Fitting a nanobody to bleomycin resistance protein

This site on bleomycin resistance protein poses a problem of mixed chemistry. Much of it is built from loops, where prolines and tyrosines offer nonpolar surface right beside charged side chains and exposed backbone. A binder has to cover the greasy parts while leaving the polar groups either a partner or access to water.

The binder here is a nanobody, and all its structures and binding outcomes come from a prediction model, not from measurement. Residues are numbered sequentially along each chain, not by an antibody scheme.

Target: MDYQTVIPEFVVSNIEKSRHFYCDLLGFSVEYERPEEKFLFLSLEDCQLMLEEGSAEELAQLTYPFGRGVNISFGIEDVPQLHQKLLEADYPIHRPLTKREFRVGDSFIYPHEFAILDPDGYFLRFSE

Starting nanobody: EVQLVESGGGLVQAGGSLRLSCVASGIDVELYLLAWYRQPPGNERDWVATIERLGTEYADSVKGRFTVSRDNAKNTLYLQMNSLEPEDTATYYCWDQNNMIWGQGTLVTVSS

A model of the two together, with the target as the first chain:
Amino acid sequence: MDYQTVIPEFVVSNIEKSRHFYCDLLGFSVEYERPEEKFLFLSLEDCQLMLEEGSAEELAQLTYPFGRGVNISFGIEDVPQLHQKLLEADYPIHRPLTKREFRVGDSFIYPHEFAILDPDGYFLRFSE
Amino acid sequence: EVQLVESGGGLVQAGGSLRLSCVASGIDVELYLLAWYRQPPGNERDWVATIERLGTEYADSVKGRFTVSRDNAKNTLYLQMNSLEPEDTATYYCWDQNNMIWGQGTLVTVSS
């Protein structure tokens, strides 16, 4: 597995809850894990993300939402498909799916994007 | 077991006000990331407002008209809706982000 040049790591309140969210709901794969550290290295297409459950002391110092002032934008191939999967799972969309129009020379591109929160409130954007 | 139970929906005239309640069990409303969403008839659920320990956030469409609050002693989340418009007609849901759990919803109908 090739590491990306920049790989975010989230402290999470419950690694199994986050595993369910990222893997079962969003379709991330576990590339490797360290169960004794409650640590996951995840990937989705070219995107990589690390999760680690915080210690009791560390979590006592945090308040929801985690990741205040930061959001992560994931570039994926089929944004409407992921959006539809989330709707079918009855998962709330935080920012609605938007089909943007950007001029590129003499033509236009129409990227899609939407945003959700993870179980700890990390702000996740998905765009093409 | 975490449960969220909404109430306070009903029929109201445009320009009117209504307060919704979400009674929680199994969590402490003071500590958790809670939100209101709404689903207009035939449409997807839209985010309305979020409350957390340090503050509140609102969707642009409701800013200045809606206020989210909580009563920790009653373990209850509130949504005060003022200056209601027909476009606010929807089923309103309480959401616990941390446990990924919905309430059953309460219907608000705003007549013109």

At the start, the nanobody's first two binding loops, CDR1 and CDR2, meet the target around Pro65. CDR3 lies across the target's Lys17, Tyr91, Leu117 and Pro119, and the framework adds contacts around Pro92. Each mutant is made from the current lead, initially this design, and compared with it.

What happens with Leu54 to Phe and Asn99 to Leu? The mutant is predicted to bind worse. In CDR2, position 54 shifts from the target's Arg68 to its Thr63. In CDR3, leucine cannot keep asparagine's hydrogen bond to the target's Lys17, a possible cost even though the nanobody's Asn98 gains bonds to Lys17 and Tyr64.

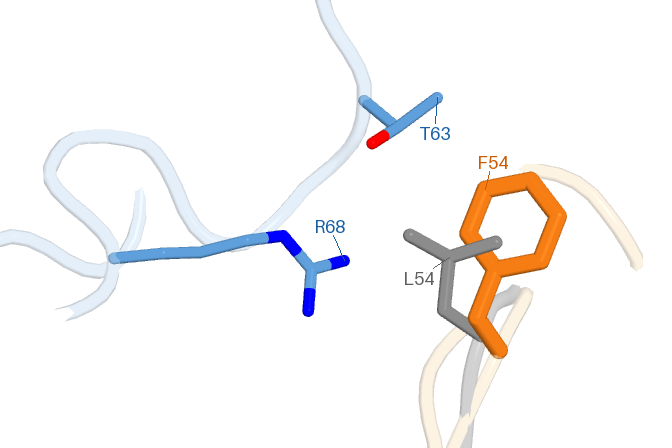
Leu54 to Phe near the target's Thr63 and Arg68, with the old side chain gray, the new one orange and target residues blue. In every panel, a dashed line is a polar contact in that particular model; the text follows the consensus of the predictions, so the two can differ.

How about Leu54 to Val with Met100 to Val? The predicted effect is strongly negative, and the model cannot place the nanobody reliably. Met100 had reached the target's Lys17, Phe21, Tyr91 and Pro119. Valine may be too short for that space, though the substitution facing the target's Arg68 could also contribute.

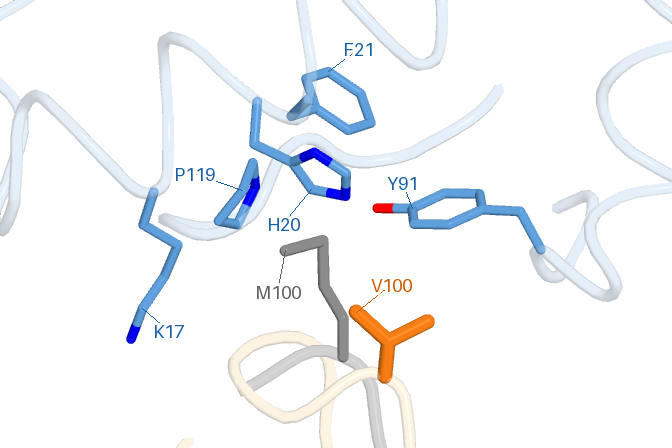
Met100 to Val, overlaid on the earlier pose, among the target's Lys17, Phe21, Tyr91 and Pro119.

What do Leu54 to Ala and Asn98 to Gln do? By the model, they make binding less likely. Alanine hardly reaches the target's Arg68. Gln98 still meets the target's Tyr64 and Pro119 but loses the backbone hydrogen bond to Lys17, so either site could be responsible.

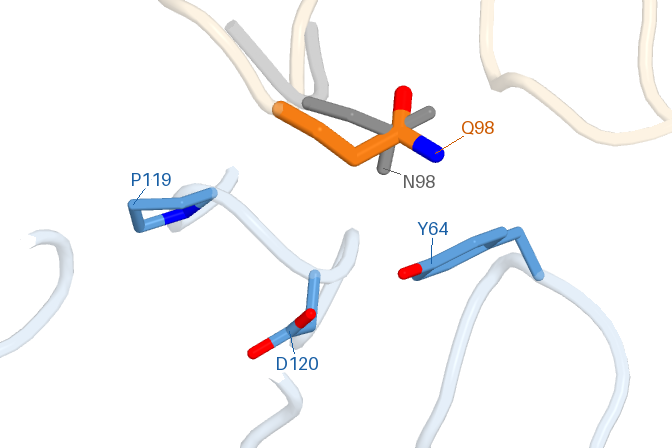
Asn98 to Gln beside the target's Tyr64, Pro119 and Asp120.

And Leu54 to Gln with Gln97 to Tyr? This mutant is predicted to bind better and becomes the current lead. Gln54 has no stable partner. Tyr97 gives up hydrogen bonds to the target's Tyr91 and the backbone of Leu117 and Asp118, but still rests against Leu117, while the nanobody's Leu33 gains contact with the target's Tyr64. A broad ring may suit this partly nonpolar patch, although the two substitutions cannot be credited separately.

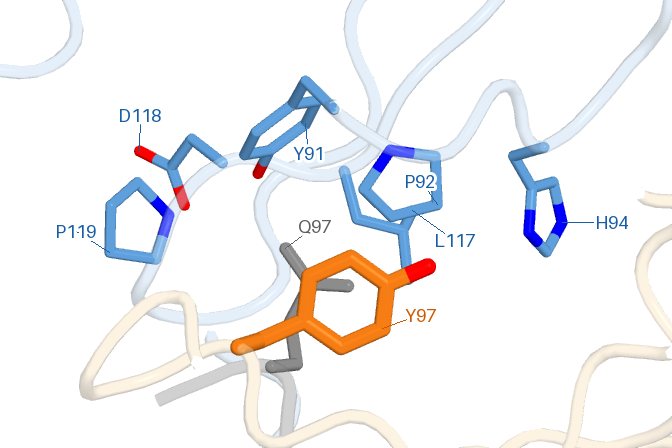
Gln97 to Tyr near the target's Tyr91, Leu117, Asp118 and Pro119.

What follows from Thr50 to Trp and Tyr97 to His? The pair is predicted to be very harmful, leaving no dependable binding geometry. Thr50 in CDR2 only brushed the target's His94 and Leu117, and tryptophan may not fit there. Histidine also offers that leucine a smaller, more polar ring.

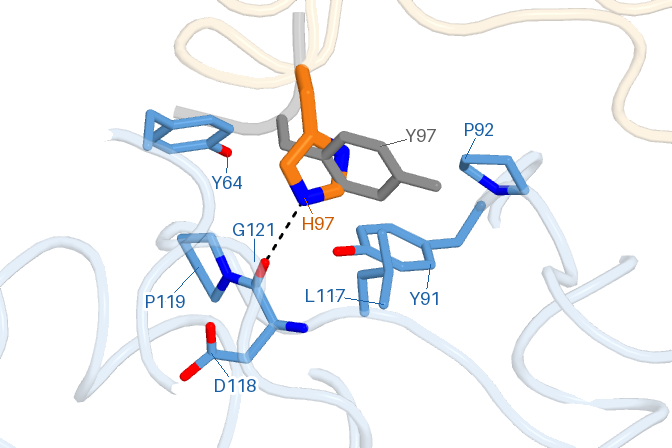
Tyr97 to His near the target's Tyr91, Leu117 and Pro119.

How do Leu33 to Val and Gln54 to Pro fare? Predicted binding is much worse. Val33 in CDR1 still touches the target's Tyr64 and Pro65, and Pro54 grazes its Arg68. New contacts appear elsewhere, but the nanobody loses the salt bridge from Glu52 to Arg68 and the packing of Asn98 against Tyr64. Proline's restricted backbone may be reshaping CDR2.

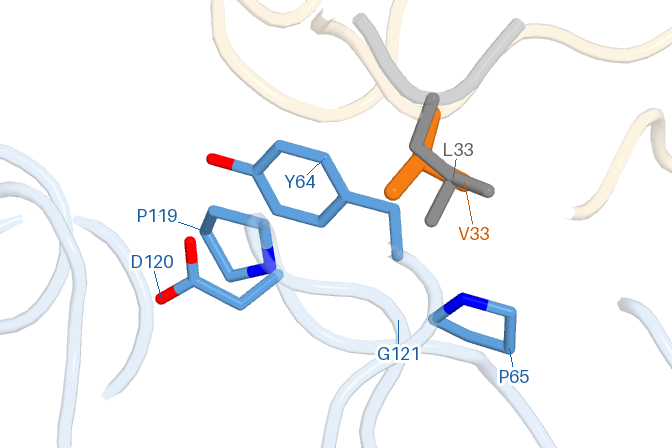
Leu33 to Val beside the target's Tyr64 and Pro65.

What about Tyr97 to Gln with Asn98 to His? The model finds this mutant far less likely to bind. Gln97 recovers its original hydrogen bonds, and His98 bonds to the target's Lys17 and Tyr64 but not to the Pro119 backbone. The added polar contacts apparently do not make up for losing the tyrosine ring, the asparagine's fit, or both.

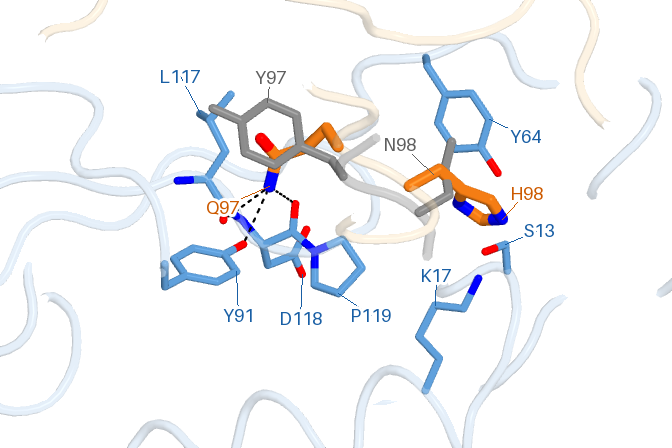
Tyr97 to Gln and Asn98 to His near the target's Lys17, Tyr64, Leu117 and Pro119.

What comes of Leu31 to Tyr and Leu33 to Tyr, both in CDR1? The predicted effect is negative. Position 31 still only skims the target's Tyr64, while Tyr33 keeps leucine's contacts and extends to the target's Leu117 and Gly121. The contacts do not explain the decline.

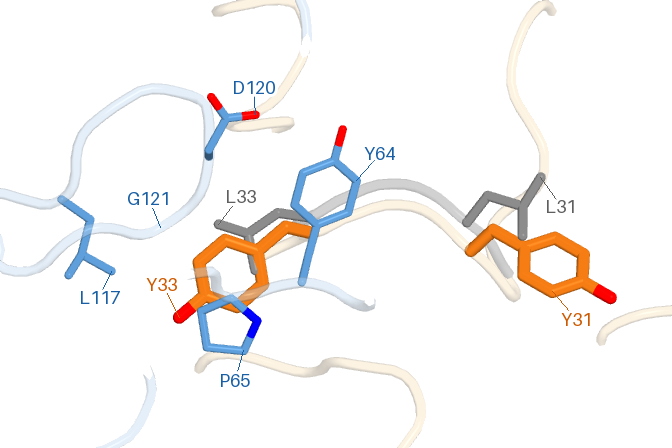
Leu31 to Tyr and Leu33 to Tyr near the target's Tyr64, Pro65, Leu117 and Gly121.

How does the nanobody take Thr50 to Phe and Asn99 to Phe? It is predicted to bind far worse. Phe50 reaches the target's Pro65, but Phe99 loses the hydrogen bond to its Lys17. The neighboring Asn98 also lets go of the target's Tyr64 and Pro119, suggesting that this stretch of CDR3 is unsettled.

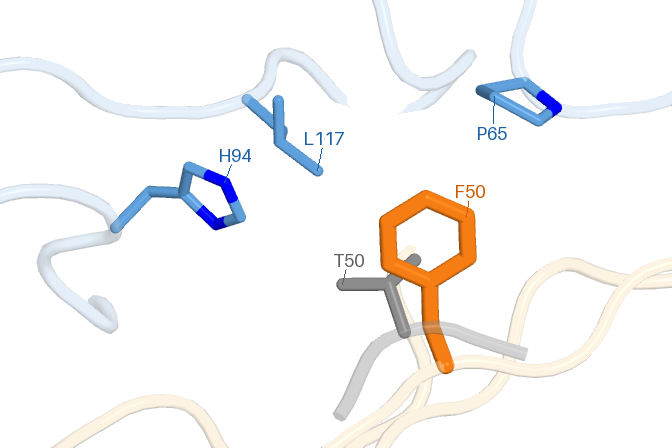
Thr50 to Phe near the target's Pro65, His94 and Leu117.

What about Leu31 to Ser with Tyr32 to Asn? The predicted effect is positive, and both substitutions join the current lead. These CDR1 positions scarcely touch the target's Tyr64 before or after, so direct contacts offer no explanation. An effect on the loop's shape or solvation is possible.

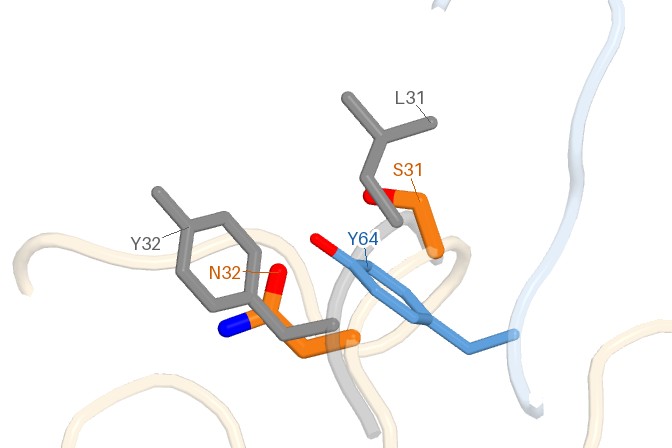
Leu31 to Ser and Tyr32 to Asn beside the target's Tyr64.

What do Leu33 to Phe and Arg53 to Tyr bring? They are predicted to be harmless but no better, so neither is kept. Phe33 spreads onto the target's Leu117, Asp120 and Gly121, and Tyr53 stays on its Thr63 while adding a backbone hydrogen bond with Tyr64. Lost CDR3 contacts with the target's Lys17 and Pro119 may offset these gains.

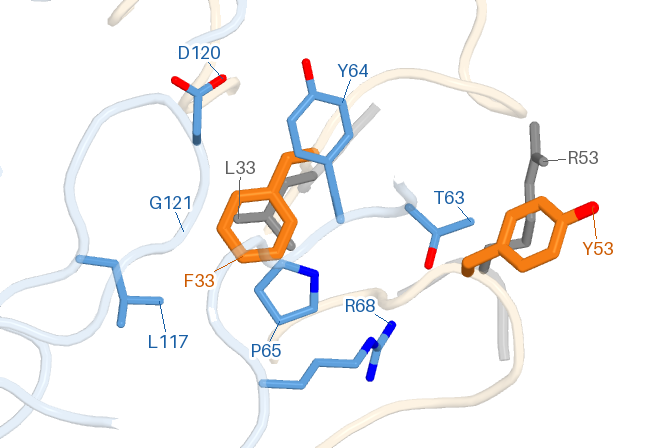
Leu33 to Phe and Arg53 to Tyr near the target's Thr63, Tyr64, Pro65 and Leu117.

And Trp95 to Ala with Tyr97 to Asn? Binding becomes far less likely by the model, which finds no convincing pose. Trp95 had covered the target's Tyr91 and Pro92, and in the current lead Tyr97 lies against its Leu117 and Pro119. Removing both rings probably strips away much of CDR3's nonpolar contact.

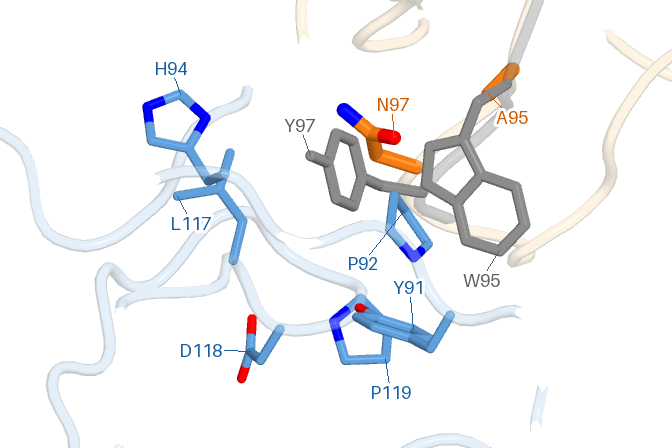
Trp95 to Ala and Tyr97 to Asn, overlaid on the earlier pose, near the target's Tyr91, Pro92, Leu117 and Pro119.

What if Tyr97 to Asn comes with Gln54 to Glu instead? The mutant is predicted to bind worse. Asn97 trades packing for hydrogen bonds to the backbone of the target's Asp118 and Pro119, and Glu54 forms no salt bridge with its Arg68. The milder decline suggests that losing Trp95 mattered in the previous mutant.

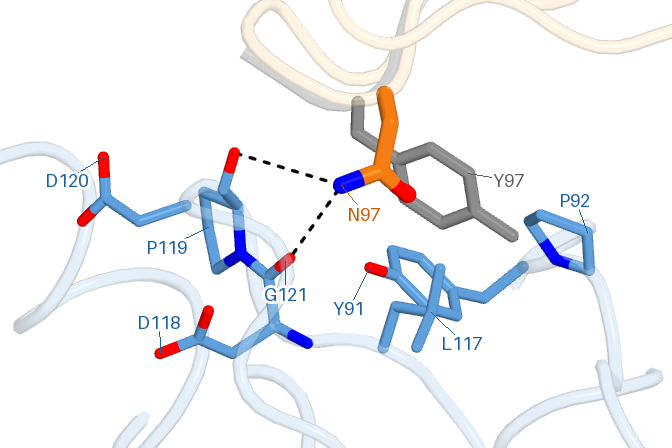
Tyr97 to Asn beside the target's Leu117, Asp118 and Pro119.

How do Ser31 to Ile and Glu52 to Val compare? Predicted binding is about the same, and the current lead stays. Position 31 remains marginal, and Val52 leans on the target's Pro65 as glutamate did. Glu52 no longer has its starting salt bridge in the current lead, which may be why its charge seems dispensable.

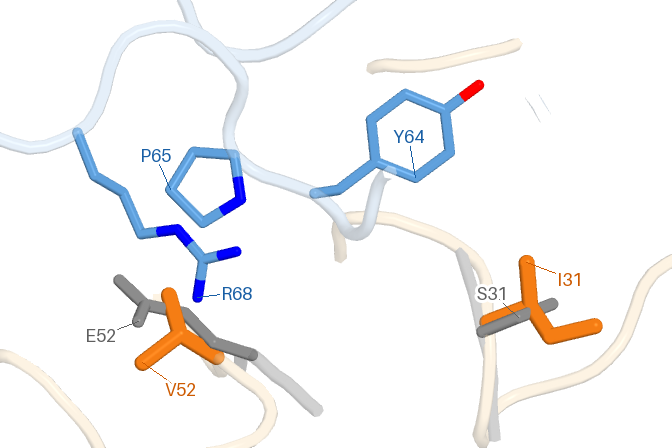
Ser31 to Ile and Glu52 to Val near the target's Tyr64, Pro65 and Arg68.

What happens with Asn98 to Asp and Asn99 to Leu? Together they are predicted to be very harmful, and no reliable complex emerges. Both asparagines had hydrogen bonded to the target's Lys17, and Asn98 also to its Pro119 backbone. Neither new side chain can donate a hydrogen bond, and leucine cannot accept one, which may undo that network.

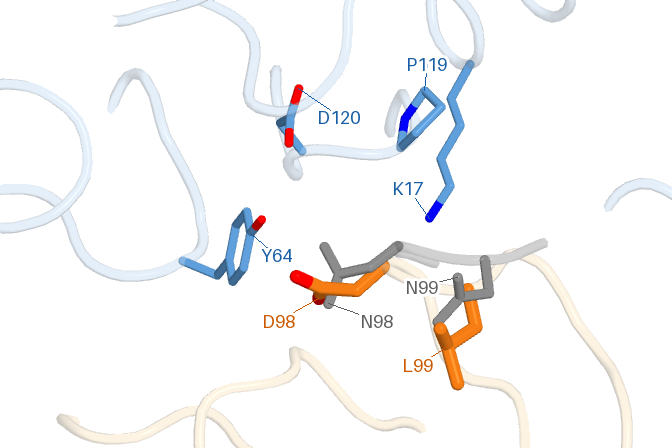
Asn98 to Asp and Asn99 to Leu, overlaid on the earlier pose, near the target's Lys17, Tyr64, Pro119 and Asp120.

How do Tyr97 to Gln and Asn98 to His fare now that CDR1 has changed? The predicted effect is again strongly negative. Gln97 regains its hydrogen bonds, and His98 engages the target's Lys17 and Tyr64. However, position 98 again loses its bond to the target's Pro119 backbone, a possible common cause, and the nanobody's Arg53 leaves the target's Thr63.

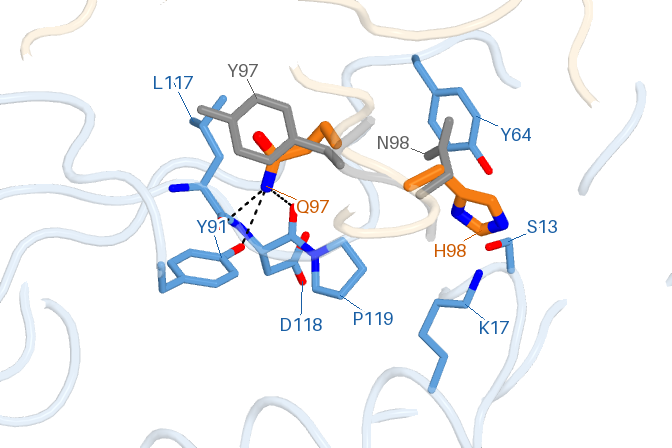
Tyr97 to Gln and Asn98 to His among the target's Lys17, Tyr64, Tyr91 and Pro119.

What about Tyr97 to Phe with Asn98 to Lys? This mutant is less likely to bind, by the model. Phe97 preserves the packing against the target's Leu117 and Pro119, whereas Lys98 loses asparagine's hydrogen bonds and brings a positive charge near the target's Lys17. That makes lysine the likelier cause, though it is not tested alone.

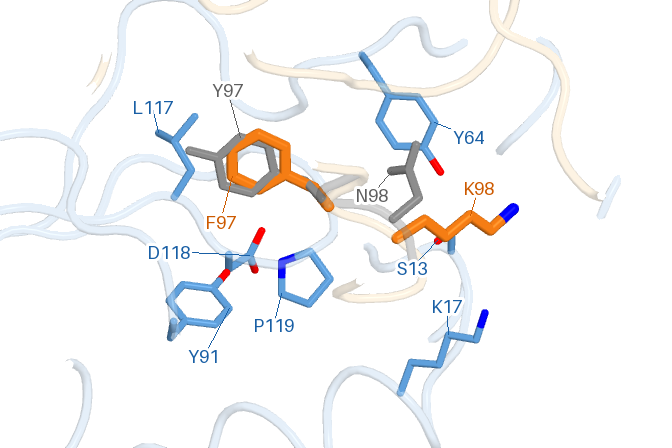
Tyr97 to Phe and Asn98 to Lys near the target's Lys17, Tyr64, Leu117 and Pro119.

What do Ser31 to Glu and Trp95 to Arg do? The nanobody is predicted to bind far worse, with no trustworthy placement on the target. Ser31 made little contact, so the more plausible cause is a flexible, charged arginine replacing the broad ring over the target's Tyr91 and Pro92.

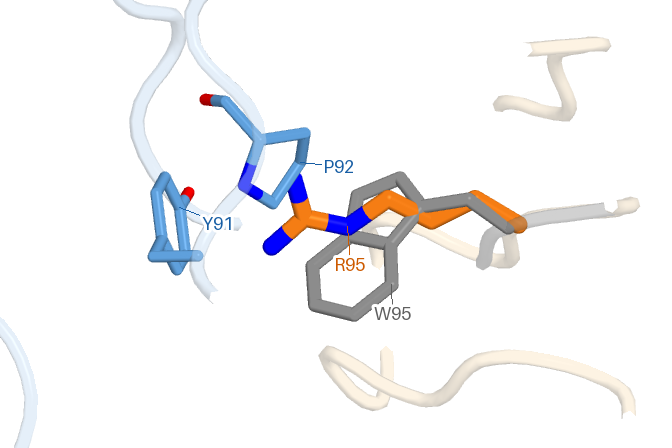
Trp95 to Arg, overlaid on the earlier pose, beside the target's Tyr91 and Pro92.

The best design overall carries Leu31 to Ser, Tyr32 to Asn, Leu54 to Gln and Gln97 to Tyr. It is predicted to bind far better than the start, and the model is confident of its interface.

Final nanobody: EVQLVESGGGLVQAGGSLRLSCVASGIDVESNLLAWYRQPPGNERDWVATIERQGTEYADSVKGRFTVSRDNAKNTLYLQMNSLEPEDTATYYCWDYNNMIWGQGTLVTVSS

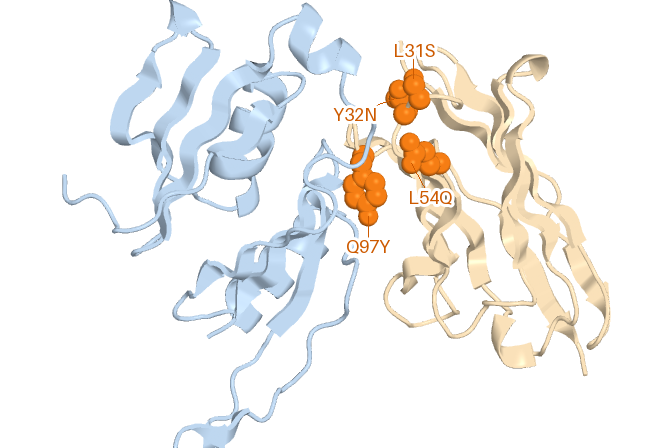
The final complex, with the target pale blue, the nanobody pale orange and side chains that differ from the start as orange spheres.

For this target, the predictions favor a CDR3 that combines nonpolar cover with small amides. Trp95 lies on the target's Tyr91 and Pro92, Tyr97 on its Leu117 and Pro119, and the long Met100 against its Phe21, Tyr91 and Pro119. Asn98 and Asn99 supply hydrogen bonds to the target's Lys17 and Pro119 backbone. Around them, the nanobody's Leu33 covers the target's Tyr64 and Pro65, and the untested framework residues Tyr37, Glu44, Arg45, Trp47 and Trp102 hold the target's stretch from Leu87 to His94.

At the nanobody's edge, the favored design has polar residues at 31, 32 and 54, though 31 also tolerates isoleucine. Because substitutions came in pairs, individual blame is uncertain, but the predictions argue against removing the rings at 95 and 97, replacing either CDR3 asparagine, shortening Met100, or placing a bulky ring at 50 or proline at 54. Extra contacts and hydrogen bonds alone are no sign of better predicted binding here.